The target is a BrnT family toxin from Erwiniaceae.

Target sequence: MPLLYLHHGYTYEWDSKKAQHNLDKHKISFELACEVFDDPNILSTRDLSEIYGEERWQHLGEIKGCVVLLVVSTDRNDNIRIISARKALPKEIGRYRQW

Starting nanobody, numbered sequentially along the chain: QVQLVESGGGLAQAGGSLRLSCAASGRTISRYAMAWFRQPPGKEREFVAAGSWDGTSTYYADSVKGRFTISRDNAKNTVYLQMNSLKPEDTAVYYCAAKMGLRVYNEENYWYWGQGTQVTVSS

Predicted structure:
């Protein structure tokens, strides 16, 4: 059963075990990851991999005014499901800032 | 998910007006930028207009500036495109689209799309 998290009027969800794994591996909580959606300069691109059997999106967004994250999400009914989150790589930061 | 449904298309004479509506469901559009794109016959889909989530910023393609107006009614979860001074060149299928953020011009960044509504402008 997914954990539900209300943030700025939208419901986010995630698997608690995947969130803990992501925190252990990348040091990014999924609560923090939701803040990328507050960034007016968020860059969202469709993940073209059809292996997952669902449409996934990659979001590059700046949080706390200083760190760019890459967050992967998908839709679950009316919820935004967080799949993974990590700090953006230098090439990804370049894409985020190039617009 | 956000479902988007366009309406209000049809036939107009050059110099006339049409108002398109885009009704959203599934989520409120209160934090989404909303846009209109169009695909003229035999051409690629192109940007027409967008509005920020709070309605304070609007963006228009040069070809429609001064003639088209985008607006939103968050209470009705609906976005509009008022099209005035129509030209035959405005003939296209018009699509409503939604995303978060203010990078409004590139269609590949839009998360949700409507099915489109045909607008035909005769001379």
């Amino acid at each position: 059963m997914p954990l539900l998290y209300l943030h700025h009027g939208y419901t986010y969800e995630w698997d608690s075990k995947k969130a803990q794994h992501n925190l252990d591996k990348h040091k990014i909580s999924f609560e923090l990851a939701c803040e990328v959606f507050d960034d007016p300069n968020i860059l969202s691109t469709r993940d073209l991999s059809e292996i997952y059997g669902e449409e996934r999106w990659q979001h590059l967004g700046e949080i706390k005014g200083c760190v760019v994250l890459l967050v992967v999400s998908t839709d679950r009914n009316d919820n935004i499901r967080i799949i993974s989150a990590r700090k953006a790589l230098p090439k990804e930061i370049g894409r985020y800032r190039q617009w | 998910q956000v479902q988007l449904v366009e309406s209000g298309g049809g036939l107009a004479q050059a110099g006339g007006s049409l108002r398109l509506s885009c009704a959203a469901s599934g989520r409120t559009i209160s934090r989404y930028a909303m846009a209109w794109f169009r695909q003229p016959p035999g051409k690629e889909r192109e940007f027409v207009a967008a509005g920020s989530w709070d309605g304070t910023s609007t963006y228009y393609a040069d070809s429609v500036k001064g003639r088209f107006t985008i607006s939103r009614d968050n209470a009705k979860n609906t976005v509009y495109l008022q099209m005035n001074s129509l030209k035959p060149e405005d003939t296209a299928v018009y699509y409503c689209a939604a995303k978060m953020g203010l990078r409004v011009y590139n269609e590949e960044n839009y998360w949700y799309w409507g099915q489109g509504t045909q607008v035909t402008v005769s001379s």

All structures and changes in binding described here come from computation, not from measurement.

The first candidate carries M100L in the nanobody's CDR3, and its predicted affinity decreases sharply. M100 packs against target Y10 and F37, whereas the leucine variant cannot be placed reliably on the target. A flexible, unbranched side chain may fit these two rings better than a branched one.

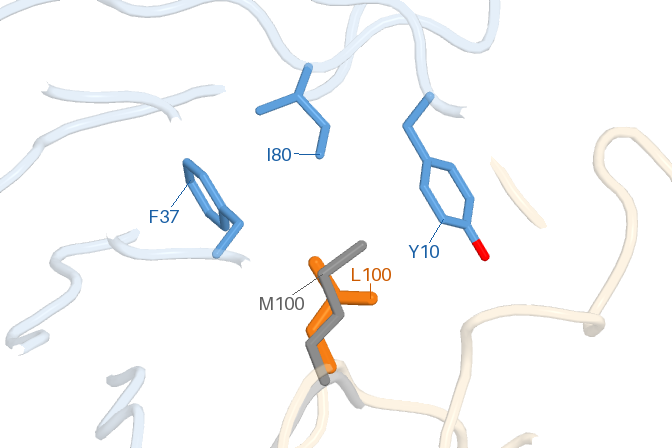
M100L with target Y10, F37 and I80, showing the old side chain in gray, the new one in orange and target residues in blue. The close-ups each come from a single predicted structure, whose polar contacts are dashed; a bond that most other predictions lack is treated as absent in the text.

W111V, also in CDR3, is expected to give a much weaker binder. The tryptophan lies against target F37, S44, W57 and H59 and hydrogen-bonds to S44. Valine is probably too short to span this surface, and its binding mode is uncertain.

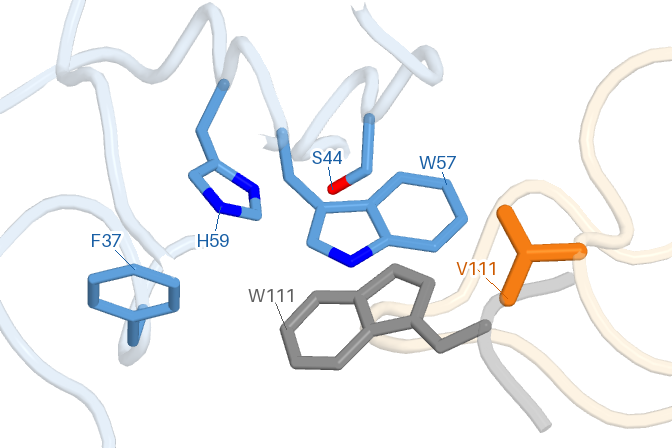
W111V with target F37, S44, W57 and H59.

The CDR2 substitution W53F underperforms in silico. Neither ring touches the target consistently, so the contacts do not explain the loss.

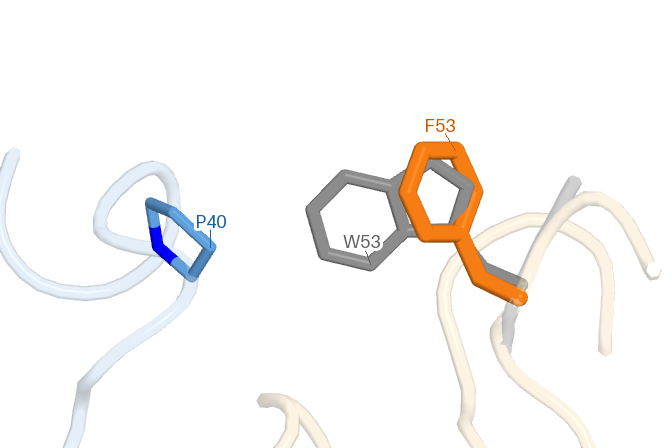
W53F with target P40.

In CDR1, G26N is predicted to impair binding. Both residues only graze target D78, but the hydrogen bond from binder N109 to the backbone of target S44 disappears. Replacing glycine may alter the loop's shape and shift the nanobody.

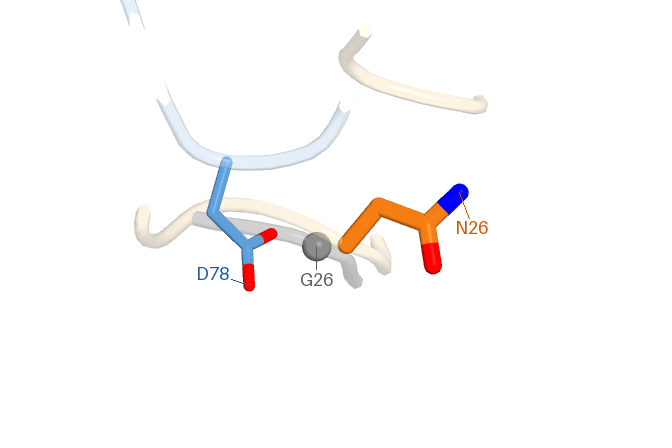
G26N with target D78.

With R103G in CDR3, predicted affinity falls steeply. The arginine hydrogen-bonds to the backbone of target N41 and Y96 and packs along L43, Y96 and W99. Glycine has no side chain for either role, and no dependable complex emerges.

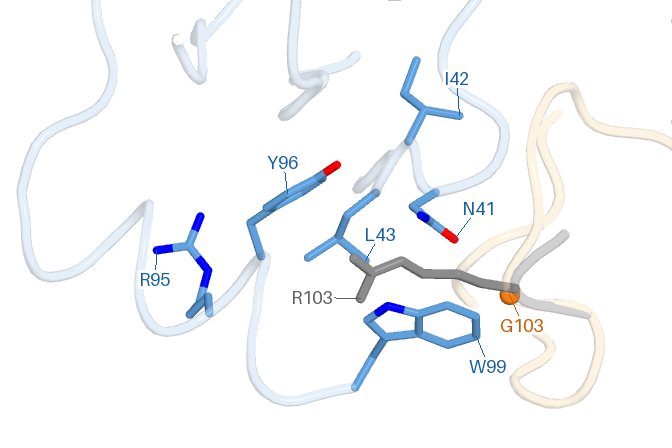
R103G, overlaid on the starting design's pose, with target N41, I42, L43, R95, Y96 and W99.

R103V is far inferior to the starting design by the score. Its placement is also unresolved. Valine offers some nonpolar surface, but this site appears to need arginine's reach and hydrogen-bond donors.

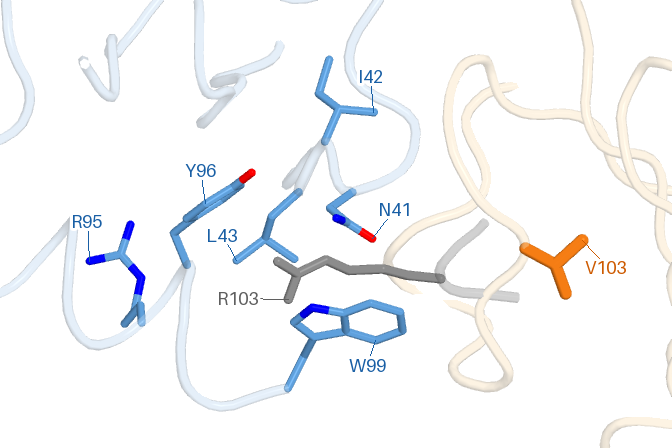
R103V, overlaid on the starting design's pose, with target N41, I42, L43, R95, Y96 and W99.

The CDR3 substitution Y110F is predicted to impair binding severely. Y110 makes only marginal contact with target W57, yet removing its hydroxyl leaves the docking uncertain. Direct contacts cannot account for this, though the hydroxyl might support the loop's conformation.

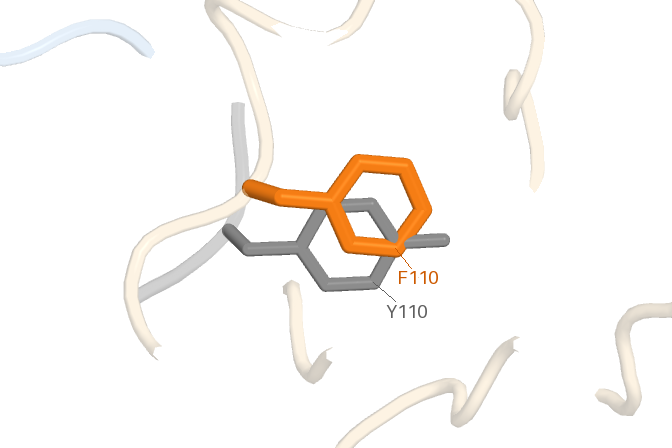
Y110F, with no target residue close enough to be drawn.

A candidate with R31H in CDR1 is expected to be a weaker binder. Histidine keeps the packing and backbone hydrogen bond with target Y10, but trades packing on H8 for G9 and loses both the D38 salt bridge and the hydrogen bond to the F37 backbone. Binder T28 also loses its hydrogen bond to Y10. Shorter and mostly neutral, histidine seems a poor partner for the acidic D38.

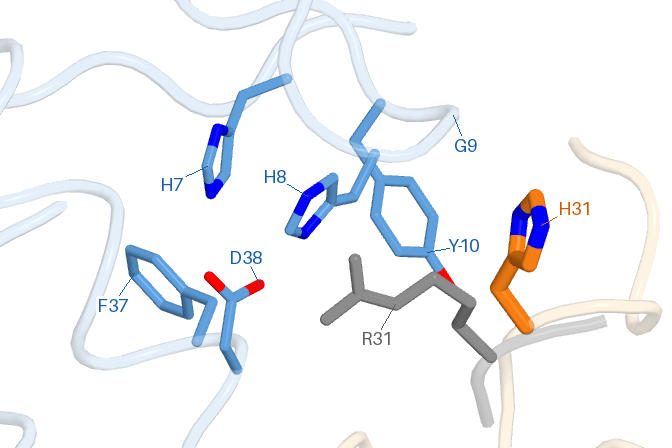
R31H with target H7, H8, G9, Y10, F37 and D38.

Predicted affinity decreases with G26P. Proline, like glycine, only brushes target D78. Binder R27 and R103 gain some packing, but T28 loses its hydrogen bond to target Y10, and R31 loses its H8 packing and D38 salt bridge. Together with G26N, this suggests that CDR1 benefits from glycine's backbone freedom.

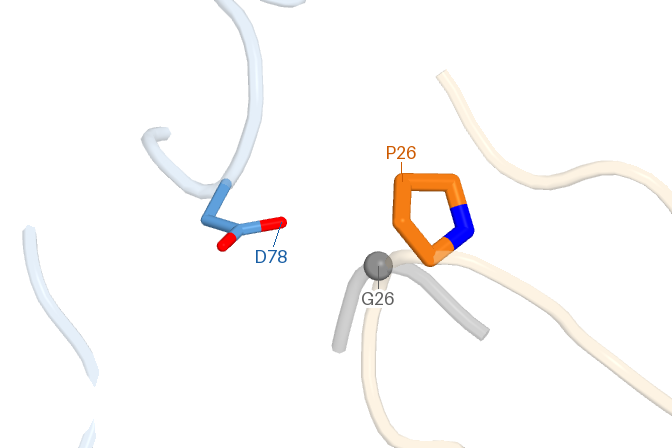
G26P with target D78.

I29N, in the same loop, underperforms the starting design in silico. The isoleucine has little contact with target Y10, and the variant has no well-defined bound position. I29 may serve as a hydrophobic support for CDR1, a role poorly suited to asparagine.

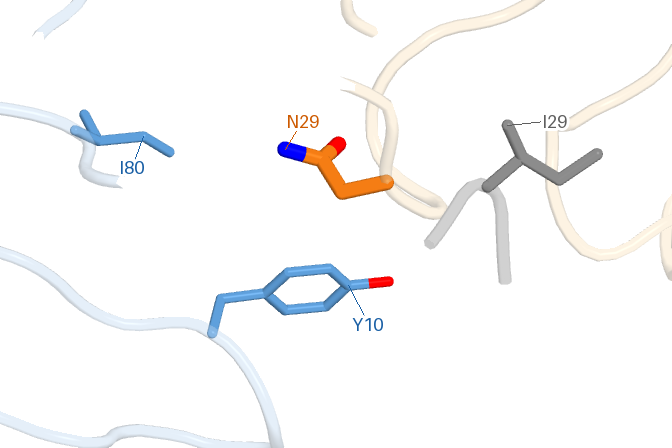
I29N with target Y10 and I80.

W111R is predicted to improve binding. Arginine gives up the tryptophan's contacts with target F37, S44 and H59 but still packs on W57, while adding a salt bridge to D75 and a hydrogen bond to the E55 backbone. A long cationic side chain plausibly suits this place, where an aromatic ring lies near an acidic residue. This candidate becomes the current lead.

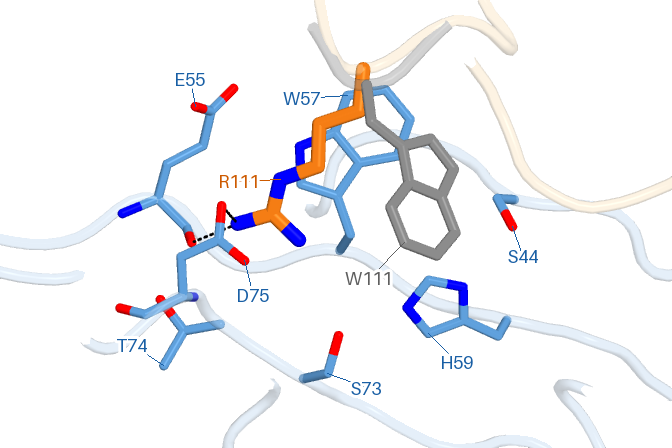
W111R with target S44, E55, W57, H59, S73, T74 and D75.

Adding L102N in CDR3 to the current lead increases predicted affinity. The backbone hydrogen bond to target P40 persists, while leucine's packing on P40 and W99 is lost. Elsewhere, binder W53 gains packing on target D39, and binder R31 and M100 lose packing on H8 and Y10, respectively. These exchanges do not clearly explain the gain, although a polar side chain may be more comfortable here. The current lead now carries both W111R and L102N.

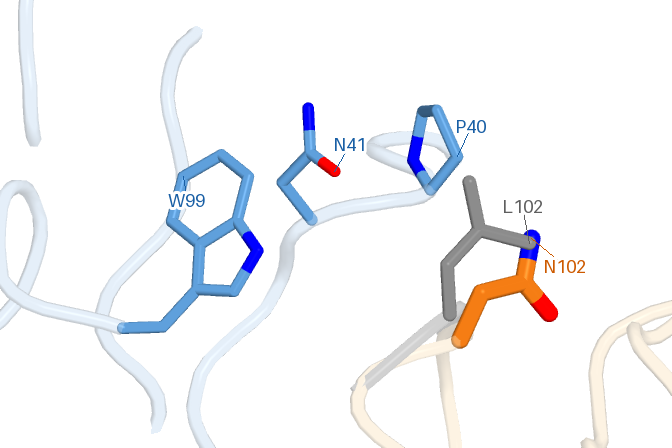
L102N with target P40, N41 and W99.

The reversion R111W, made with N102 retained, is far inferior to the current lead by the score. Tryptophan packs on target F37, W57 and H59, and binder R31 and M100 recover their packing, but the D75 salt bridge and the contact between binder W53 and target D39 are gone. The charge pair appears to be worth more than broader aromatic packing.

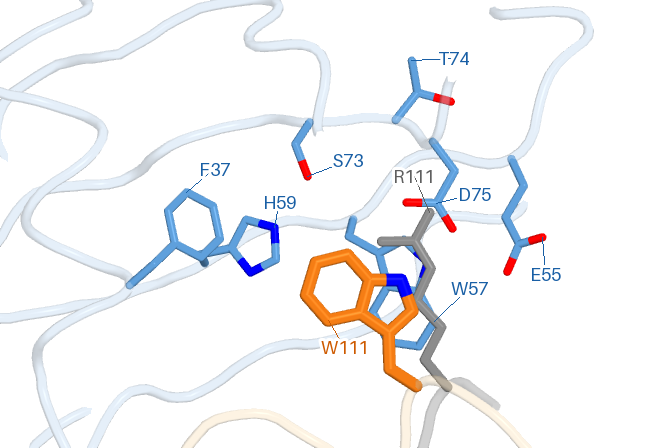
R111W with target F37, E55, W57, H59, S73, T74 and D75.

W53H is expected to be a weaker binder than the current lead. In the lead, W53 rests against target D38, D39 and P40, whereas histidine makes no lasting contact. Binder M100 regains target Y10, but R31 loses a hydrogen bond to target H8, a change that may contribute.

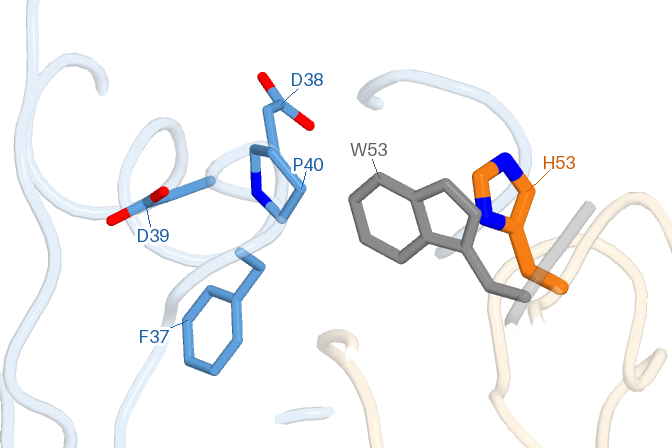
W53H with target F37, D38, D39 and P40.

R111Y underperforms the current lead by a wide margin in silico. Tyrosine packs on target R46 and W57 but cannot form the D75 salt bridge. CDR1 also loosens, as binder R27 and T28 lose packing on target Y10 and R31 loses its hydrogen bond to H8. Valine, tryptophan and tyrosine all lack the positive charge that seems to favor arginine here.

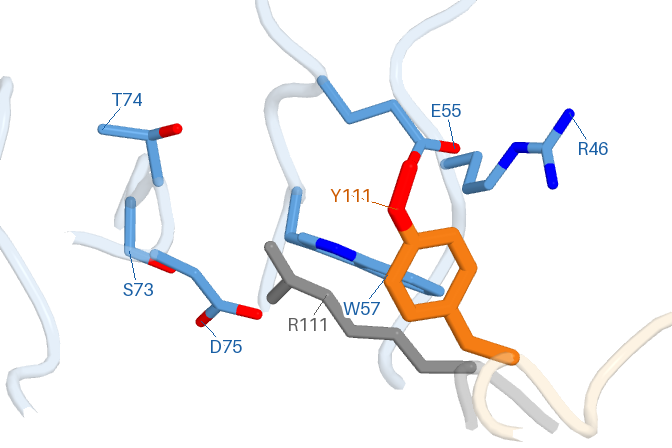
R111Y with target R46, E55, W57, S73, T74 and D75.

W53D leaves predicted affinity essentially unchanged. Aspartate gives up the packing on target D38, D39 and P40, keeping only a glancing contact with P40, while binder R31 and M100 regain packing on target H8 and Y10. Those gains may compensate. The tryptophan's packing thus seems dispensable, and the contacts do not settle why aspartate is tolerated when phenylalanine and histidine are not. The current lead keeps W53.

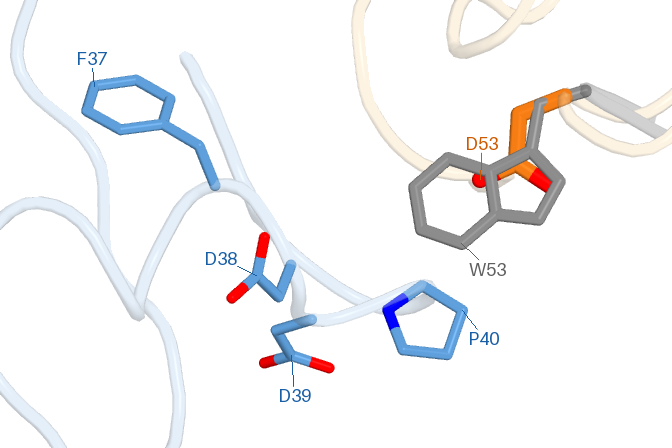
W53D with target F37, D38, D39 and P40.

The best design overall combines L102N and W111R. It is expected to be a much stronger binder than the starting nanobody, and its interface is modelled with confidence.

Final sequence: QVQLVESGGGLAQAGGSLRLSCAASGRTISRYAMAWFRQPPGKEREFVAAGSWDGTSTYYADSVKGRFTISRDNAKNTVYLQMNSLKPEDTAVYYCAAKMGNRVYNEENYRYWGQGTQVTVSS

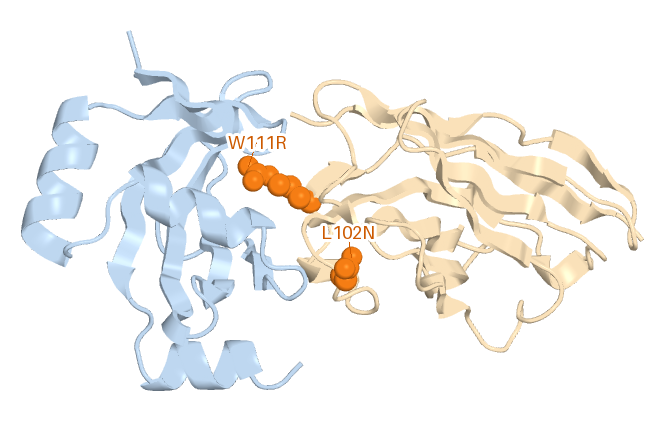
The whole final complex, with the target in pale blue, the binder in pale orange and the side chains that differ from the start as orange spheres.

For this target, the predictions favor long, positively charged side chains that combine packing with polar bonds. Binder R111 lies on target W57 and pairs with D75, R31 packs on Y10 and pairs with D38, and R103 packs on L43 and W99 while hydrogen-bonding to the backbone of N41 and Y96. Target D75 is also engaged by binder Q1, R27 and Y112, and Y10 by R27, T28 and Y32, although none of these binder residues was varied.

The models also prefer flexible methionine at binder position 100, against target F37, and asparagine over leucine at 102, where the backbone bonds to target P40. G26, I29 and Y110 are best retained despite their slight contacts, possibly because they shape the loops. Position 53 accepts tryptophan or aspartate, but fares worse with phenylalanine or histidine. The largest predicted losses, and so the changes most worth avoiding, come from shortening R103, placing a neutral residue at 111, exchanging M100 for leucine and removing the hydroxyl of Y110.